The target was the DUF2960 domain-containing protein.

Target sequence: MTHKVRYKFNGVAKEISFSYSRYRNMHEAVADAEGLDLTHFLQTEQRVATISKGKATVRNFRDAEFVKMGFTELYFLKNGQE

Starting nanobody (VHH), numbered sequentially along the chain: QVQLQESGGGLVQAGGSLRLSCKASGILLSRTITTWYRQAPGKERELVALIFTDGTTETVDSVKGRFTISRDNVQNTVYLEMNNLKPEDTAVYYCNADNVSRGKDYWGQGTQVTVSS

Co-folded model of the target and the binder:
């Protein structure tokens, strides 16, 4: 199944399609679309997940780091919504 | 060019306290995830506590309530306050500074903590 994701990268609005057969989440899809290497980020994310008791901590970390990489307004498009 | 220097280790009796420091040069710790690790003889290096760029912290269960990580942005230093120390806390303690968005991390040389019974 193909999904639509909207985001801004360095202030430029973009839209991509991705599939969960290729990516675990929309963050990995948009990073790949911008040609960014997430190897180090994923290692650090795993460290955060290991020590953290709640999934919110990992999500907040991921969101904060993607803002630093230049991503904003990252979301799925809902059915029939633009 | 980037340097992390741990200090504050030593020999202390069980029940005692120590404060470790990780002073950085060439990097702002406020822009990193800074983590304390420890490694006892014959064991794998283990994560102890970390502090995020926004100052929130996480601590492993085995030291929760006894160890506190904090950061002083003016001194560019991260601390580990260790209270009610136990012989099992004996290890070399390492500071790691991770600039996640730039894909680089750095390690200090370590400081020895020895807790006698």
């Amino acid at each position: 199944m193909t999904h639509k994701v909207r985001y801004k990268f360095n202030g430029v609005a973009k839209e991509i399609s991705f599939s969960y057969s290729r990516y675990r989440n929309m963050h990995e899809a948009v990073a790949d679309a911008e040609g960014l290497d997430l190897t180090h980020f994923l290692q650090t994310e795993q460290r955060v997940a290991t020590i953290s008791k709640g999934k919110a901590t990992v999500r907040n970390f991921r969101d904060a780091e993607f803002v630093k990489m230049g991503f904003t307004e990252l979301y799925f498009l809902k059915n029939g919504q633009e | 060019q980037v340097q992390l220097q741990e200090s504050g280790g030593g020999l202390v009796q069980a029940g005692g306290s120590l404060r470790l420091s990780c002073k950085a040069s060439g990097i702002l710790l406020s822009r990193t995830i800074t983590t304390w690790y420890r490694q006892a003889p014959g064991k794998e290096r283990e994560l102890v506590a970390l502090i995020f760029t926004d100052g929130t912290t996480e601590t492993v269960d085995s030291v929760k309530g006894r160890f506190t990580i904090s950061r002083d942005n003016v001194q560019n230093t991260v601390y580990l306050e260790m209270n009610n120390l136990k012989p099992e806390d004996t290890a070399v303690y390492y500071c790691n500074a991770d600039n996640v968005s730039r894909g680089k991390d750095y390690w200090g040389q370590g400081t020895q903590v020895t807790v006698s019974s």

All structures and binding outcomes below were computed, and none was tested experimentally.

## Mutant 1

L50I/E58D/G103I altered CDR2 and CDR3 of the starting design. L50 had rested on target I51, E58 had contacted target I51 and S52 and hydrogen-bonded to T57, and G103 had grazed target H40. Predicted binding was sharply reduced, and the starting design remained the current lead. No reliable complex was obtained. The shorter aspartate may have lost its reach to target T57, but no mutation was tested alone.

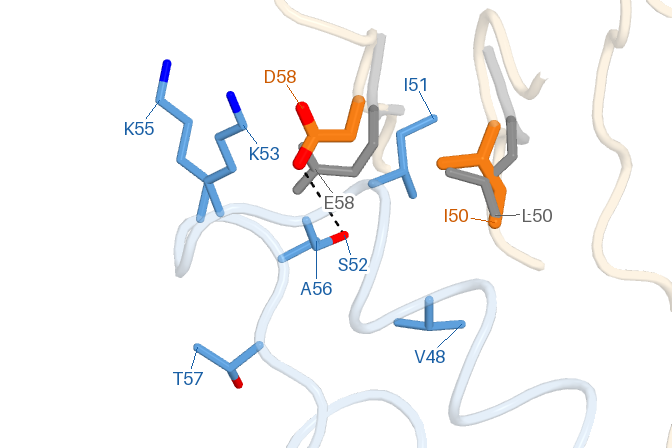
E58D and L50I near target I51, S52 and T57, with old side chains gray, new ones orange and target residues blue. Here and below, any dashes link polar atoms that lie close in one sampled model; some don't hold up in repeat predictions, and the text doesn't count them.

## Mutant 2

I33A/S101T replaced I33 in CDR1, which lay against target F61, and S101 in CDR3, which lay against target K68. The pair was computed to be strongly unfavorable and was dropped. Its binding mode was uncertain. Alanine may have covered too little of the aromatic ring, or branched threonine may have crowded the lysine.

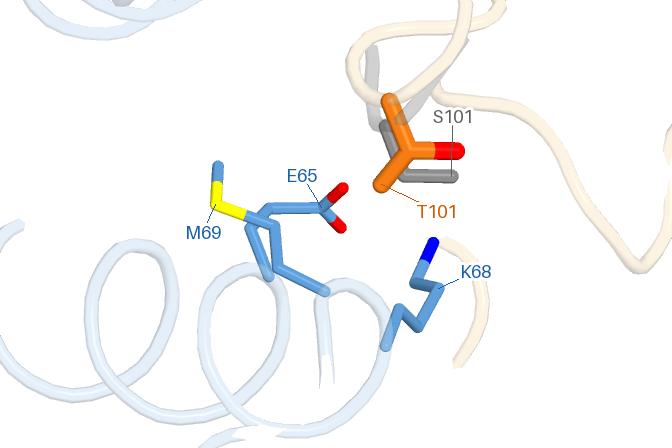
S101T beside target E65, K68 and M69.

## Mutant 3

D98S/G103Y changed two CDR3 residues. D98 had hydrogen-bonded to target H40 and T44 and formed a salt bridge with R47, while G103 had only brushed target H40. The mutant came out behind in the prediction and was not kept. S98 retained only the bond to target T44, and V100 lost target F61. Y103 lay against target H40 and binder D105 gained polar contacts with target H40 and R47, but these apparently did not compensate.

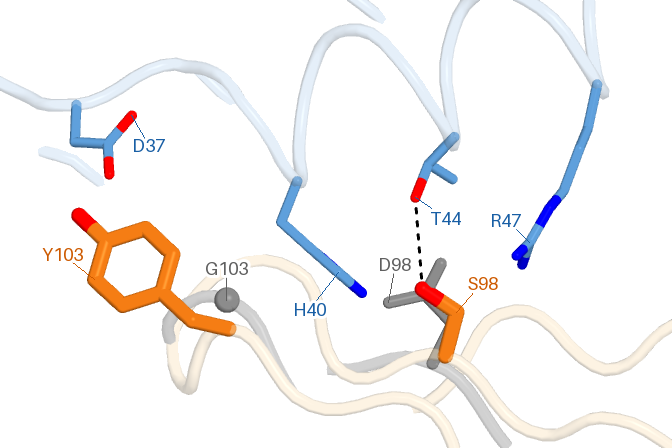
D98S and G103Y with target H40, T44 and R47.

## Mutant 4

In F52H/K104N, the original CDR2 phenylalanine had covered target V48, T57 and F61, whereas K104 had scarcely reached target H40. Predicted binding was essentially unchanged, and the current lead stood. H52 touched only target V48, and binder R31 gained a backbone hydrogen bond to target K68, possibly offsetting the lost packing.

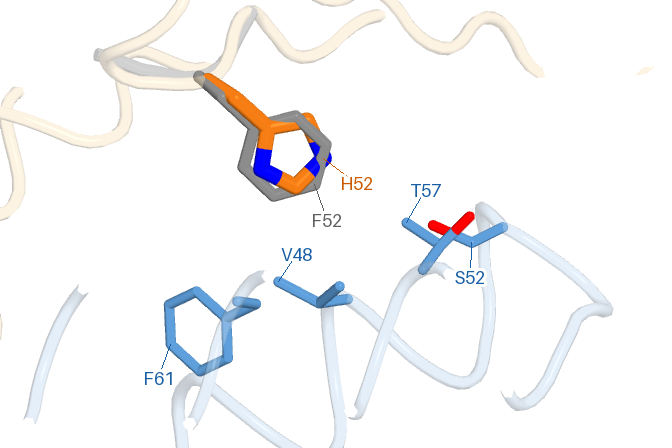
F52H among target V48, T57 and F61.

## Mutant 5

T35V/D98E/V100I involved T35, at the edge of target R47; D98, bonded to target H40, T44 and R47; and V100, nestled among target F41, T44, F61 and E65. A large predicted loss ruled it out. The mutant could not be placed reliably, perhaps because two longer side chains crowded a closely fitting CDR3.

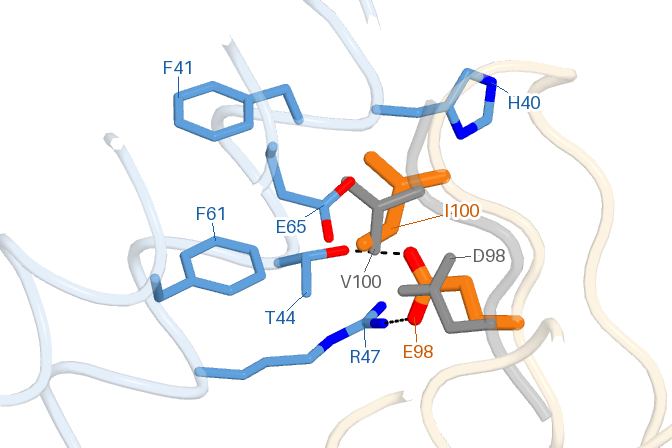
V100I and D98E with target H40, F41, T44, R47, F61 and E65.

## Mutant 6

I33F/T35W/S101D replaced residues that had touched target F61, R47 (marginally) and K68, respectively. It came out about level in the prediction and was not adopted. F33 reached target F61 and E65, and W35 spread across target R47, V48 and I51. However, D101 sat near the like charge of target E65, and binder F52 and V100 both lost target F61. These costs may have cancelled the added packing.

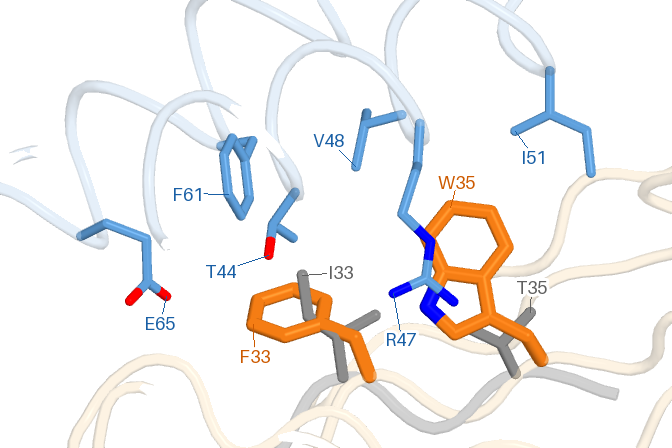
I33F and T35W with target R47, V48, I51, F61 and E65.

## Mutant 7

S101A/G103A placed alanines where serine had leaned on target K68 and glycine had skimmed target H40. Predicted binding was improved, and this became the current lead. A101 kept the lysine contact and added a backbone hydrogen bond to target E65, while A103 settled against target H40. The small side chains probably seated CDR3 more closely without crowding it.

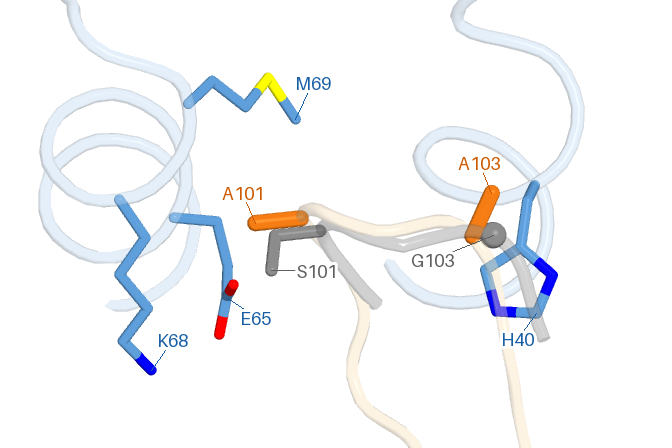
S101A and G103A near target H40, E65, K68 and M69.

## Mutant 8

R31I/I33V/E58K was made on the double-alanine design, where R31 had grazed target K68, I33 had met target F61, and E58 had lain against target I51 and S52. The combination was computed to be favorable and was carried forward. I31 and V33 kept their predecessors' contacts, and K58 lay along target I51 and T57. Removing a positive charge near target K68 may have helped, as may the long aliphatic stem of K58.

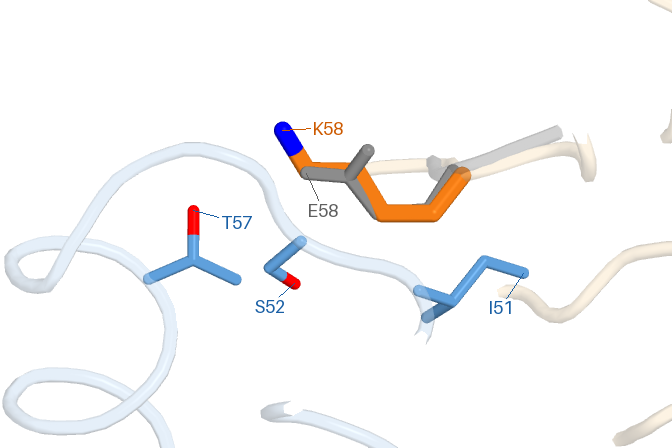
E58K beside target I51, S52 and T57.

## Mutant 9

V33L/D98T changed the valine on target F61 and the aspartate bonded to target H40, T44 and R47. With no clear predicted gain or loss, the current lead was retained. L33 still met target F61, and T98 hydrogen-bonded to target R47, though A101 lost its bond to target E65. New hydrogen bonds from binder T35 to target R47 and binder D105 to target H40 may have made up for the missing carboxylate.

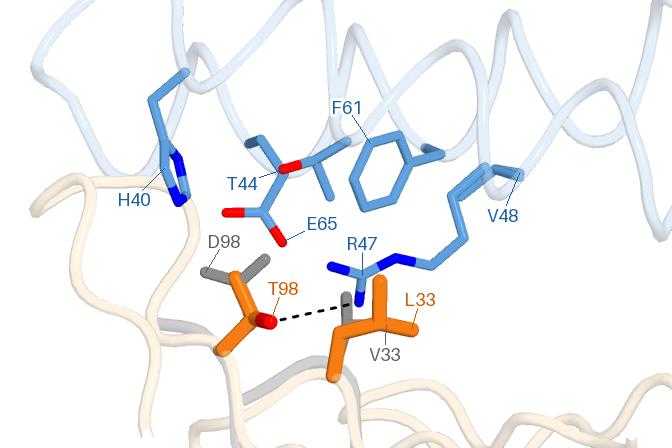
D98T and V33L with target H40, T44, R47 and F61.

## Mutant 10

L50I/F52W/A103E altered the residues covering target I51, the V48/T57/F61 patch and H40, respectively. It came out far behind in the prediction and was discarded. No dependable binding geometry emerged. Tryptophan may have been too bulky, although L50I, shared with mutant 1, and the new charge were also plausible causes.

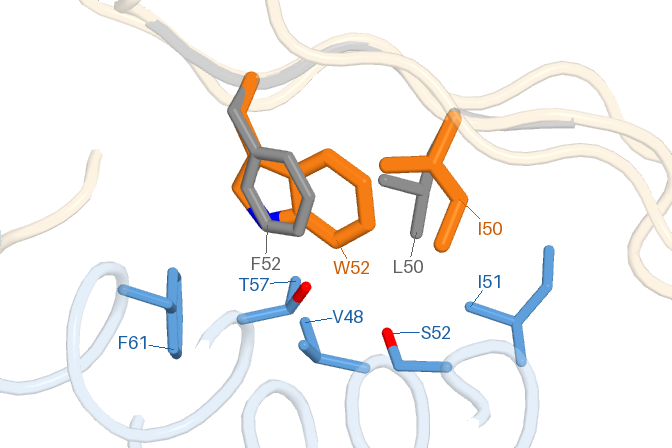
F52W and L50I, overlaid on the earlier design's pose, near target V48, I51, T57 and F61.

## Mutant 11

F52L/D98N removed the ring that lay on target V48, T57 and F61 and neutralized the aspartate paired with target R47. Predicted binding was greatly reduced, so the pair was not kept. N98 preserved the hydrogen bonds to target H40 and T44 but not the salt bridge. L52 touched only target F61, and A101 lost target E65 and K68. Losing the charge may have unsettled CDR3, though its effect was not separated from that of F52L.

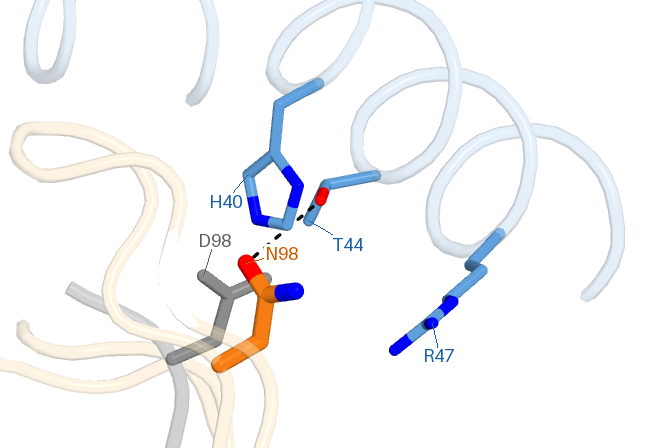
D98N with target H40, T44 and R47.

## Mutant 12

Before I31K/L50W/D105W, I31 had brushed target K68, L50 had rested on target I51, and D105 had contacted target H40. The set was computed to be highly unfavorable and was dropped. The complex was poorly defined, possibly because there was no room for the two tryptophans.

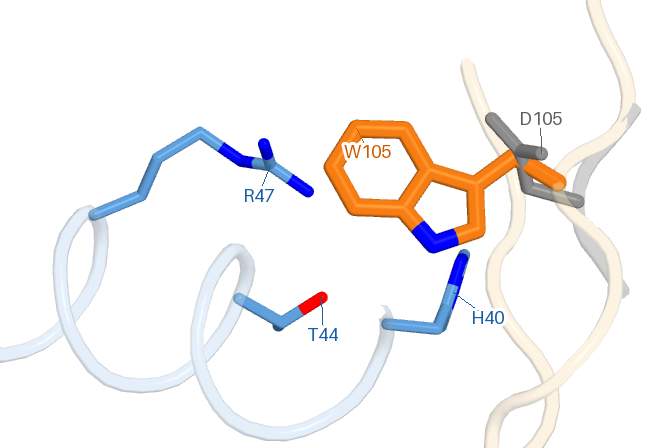
D105W, overlaid on the earlier design's pose, near target H40, T44 and R47.

## Mutant 13

F52P/A103G replaced the phenylalanine on target V48, T57 and F61 and the alanine on target H40. The predicted loss was large, leaving the current lead in place. New contacts could not be assigned. Proline may have distorted CDR2, and glycine may have loosened CDR3.

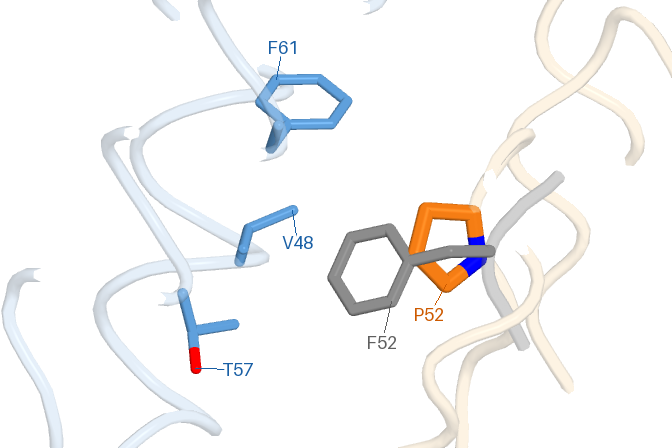
F52P beside target V48, T57 and F61.

## Mutant 14

F52Y/K58G/D98E changed F52, on target V48, T57 and F61; K58, along target I51 and T57; and D98, bonded to target H40, T44 and R47. This mutant fell far behind in the prediction and was set aside. Y52 now met target F61 and hydrogen-bonded to E65, G58 hardly reached target I51, and V33 lost target F61. E98 kept the aspartate's polar contacts, so lost packing was a likely cause, though its extra length may also have shifted the binder.

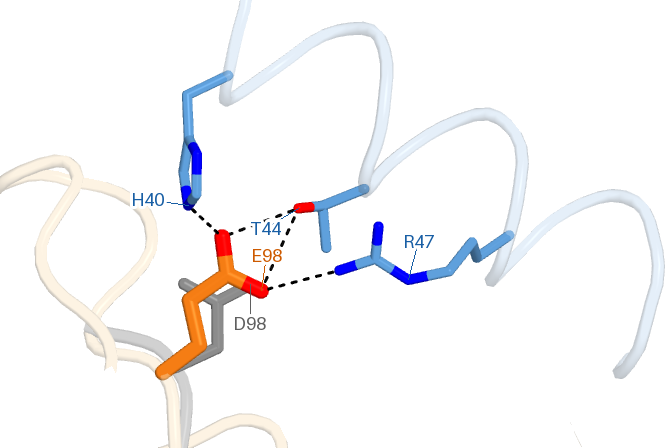
D98E with target H40, T44 and R47.

## Mutant 15

F52M/D98Q/A103G altered the ring on target V48, T57 and F61, the carboxylate at target H40, T44 and R47, and the methyl group against target H40. Predicted binding was much reduced, and none of the three was retained. No trustworthy arrangement was found. A longer, neutral residue 98 combined with glycine at 103 may have weakened the hold around target H40.

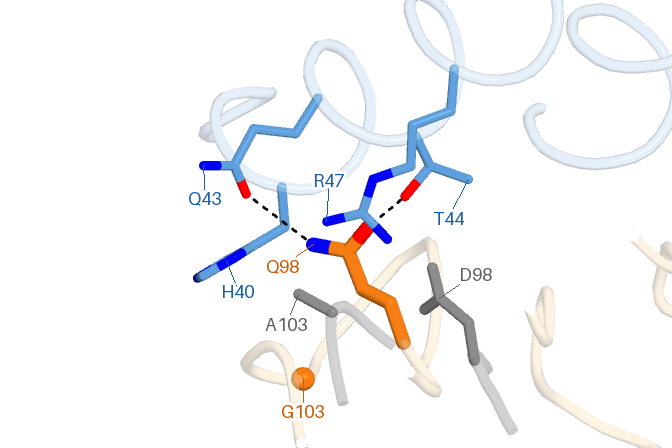
D98Q and A103G near target H40, Q43, T44 and R47.

## Mutant 16

T59V/D98L put nonpolar side chains in place of T59, at the fringe of target I51, and D98, the polar partner of target H40, T44 and R47. The result was a large predicted loss, and the current lead stood. Although the modelled interface was unreliable, leucine was the likelier cause because its side chain cannot form hydrogen bonds.

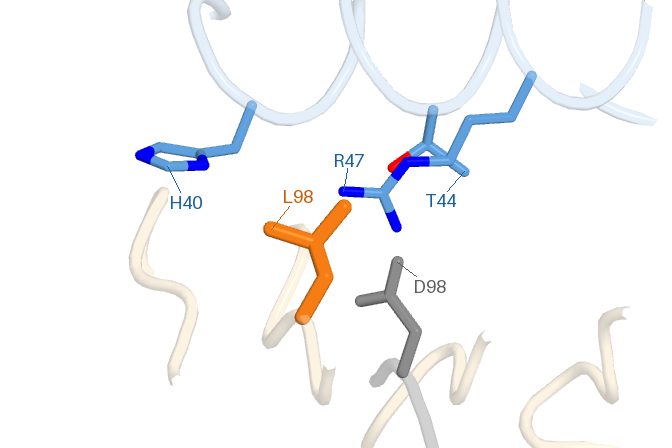
D98L with target H40, T44 and R47.

## Mutant 17

F52Y/A101T enlarged F52, which covered target V48, T57 and F61, and A101, which touched target K68 and made a backbone bond to E65. It was computed to be very unfavorable and was rejected. The binding mode was unresolved. Each mutation had appeared in an earlier large predicted loss, so either a hydroxyl on the nonpolar patch or branching at 101 could have been responsible.

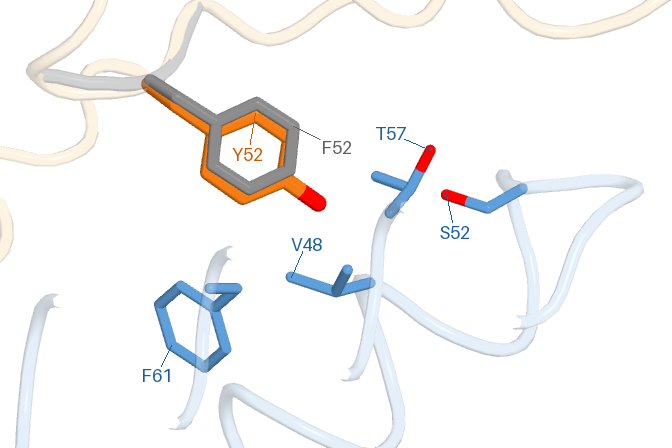
F52Y, overlaid on the earlier design's pose, near target V48, T57 and F61.

## Mutant 18

F52L/T53S/N99L changed F52, on target V48, T57 and F61; T53, hydrogen-bonded to target K68; and N99, which had no consistent target partner. It came out ahead in the prediction and became the current lead. L52 covered target V48 and F61, S53 kept the bond to target K68, and L99 still lacked a stable contact. I31 gained a backbone hydrogen bond to target K68 and K58 reached target S52, while binder L47 lost target I51. The contrast with mutant 11 suggested that the effect of F52L depended on its companions, perhaps on keeping D98. The contacts did not explain any role for L99.

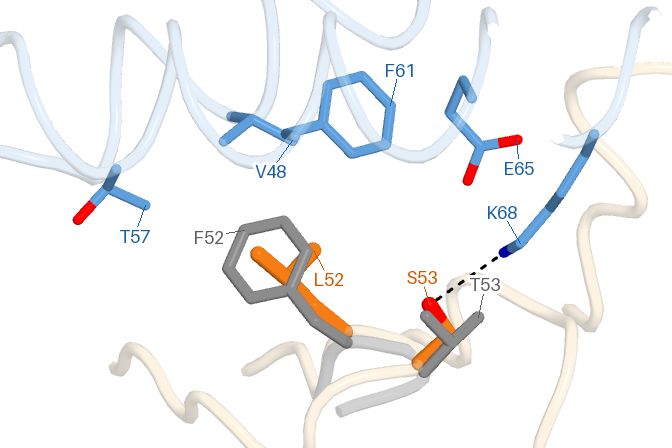
F52L and T53S with target V48, T57, F61 and K68.

## Mutant 19

L50G/L52V/S53R shortened the leucines on target I51 and on target V48 and F61, and replaced the serine bonded to target K68. Predicted binding was severely reduced, and the mutations were discarded. No well-defined complex resulted, plausibly because nonpolar coverage shrank and arginine brought a like charge toward the lysine.

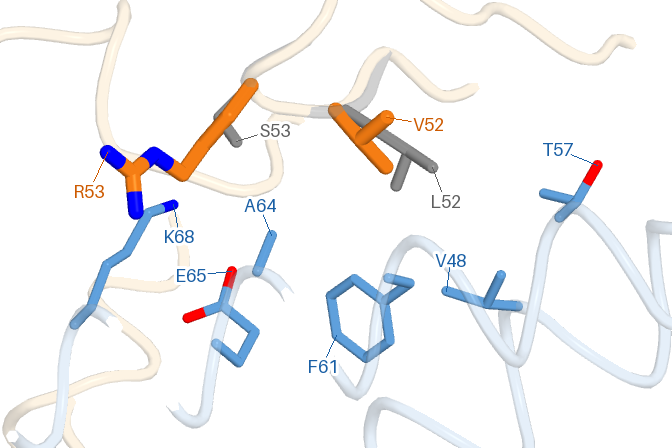
L52V and S53R, overlaid on the earlier design's pose, near target V48, F61, E65 and K68.

## Final design and target preferences

Mutant 18 was the best design, with a confidently modelled interface and a large predicted gain over the start. It carried R31I/I33V/F52L/T53S/E58K/N99L/S101A/G103A.

Final sequence: QVQLQESGGGLVQAGGSLRLSCKASGILLSITVTTWYRQAPGKERELVALILSDGTTKTVDSVKGRFTISRDNVQNTVYLEMNNLKPEDTAVYYCNADLVARAKDYWGQGTQVTVSS

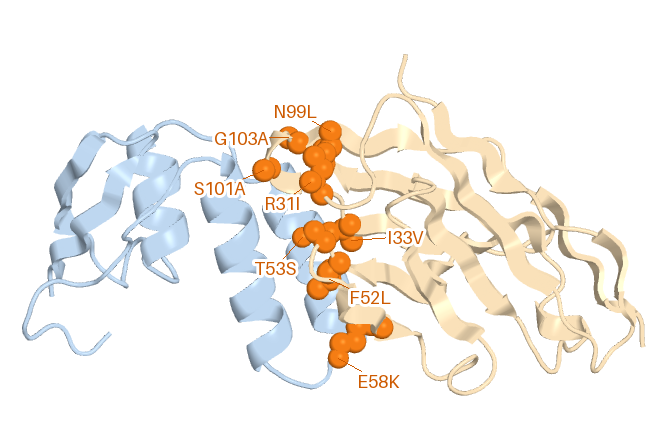
The final complex, with the target pale blue, the binder pale orange and side chains that differ from the start as orange spheres.

The predictions favored moderately sized aliphatic side chains over the nonpolar face of the target's helices. V33, L52 and V100 surrounded target F61, L52 also covered target V48, and L50, K58 and V60 enclosed target I51. They also favored short polar groups at the edges: D98 hydrogen-bonding to target H40 and T44, and serine or threonine at 53 bonding to target K68. Alanine suited 101, against target E65, K68 and M69, and 103, which joined D105 on target H40.

Because every mutant combined mutations, the choices to avoid are tentative. Predicted losses accompanied every replacement of binder L50, every replacement of D98 except threonine, threonine at 101, and tryptophan, tyrosine, proline, methionine or valine at 52. Overall, the predictions favored close aliphatic packing and preserved hydrogen bonds over added aromatic bulk.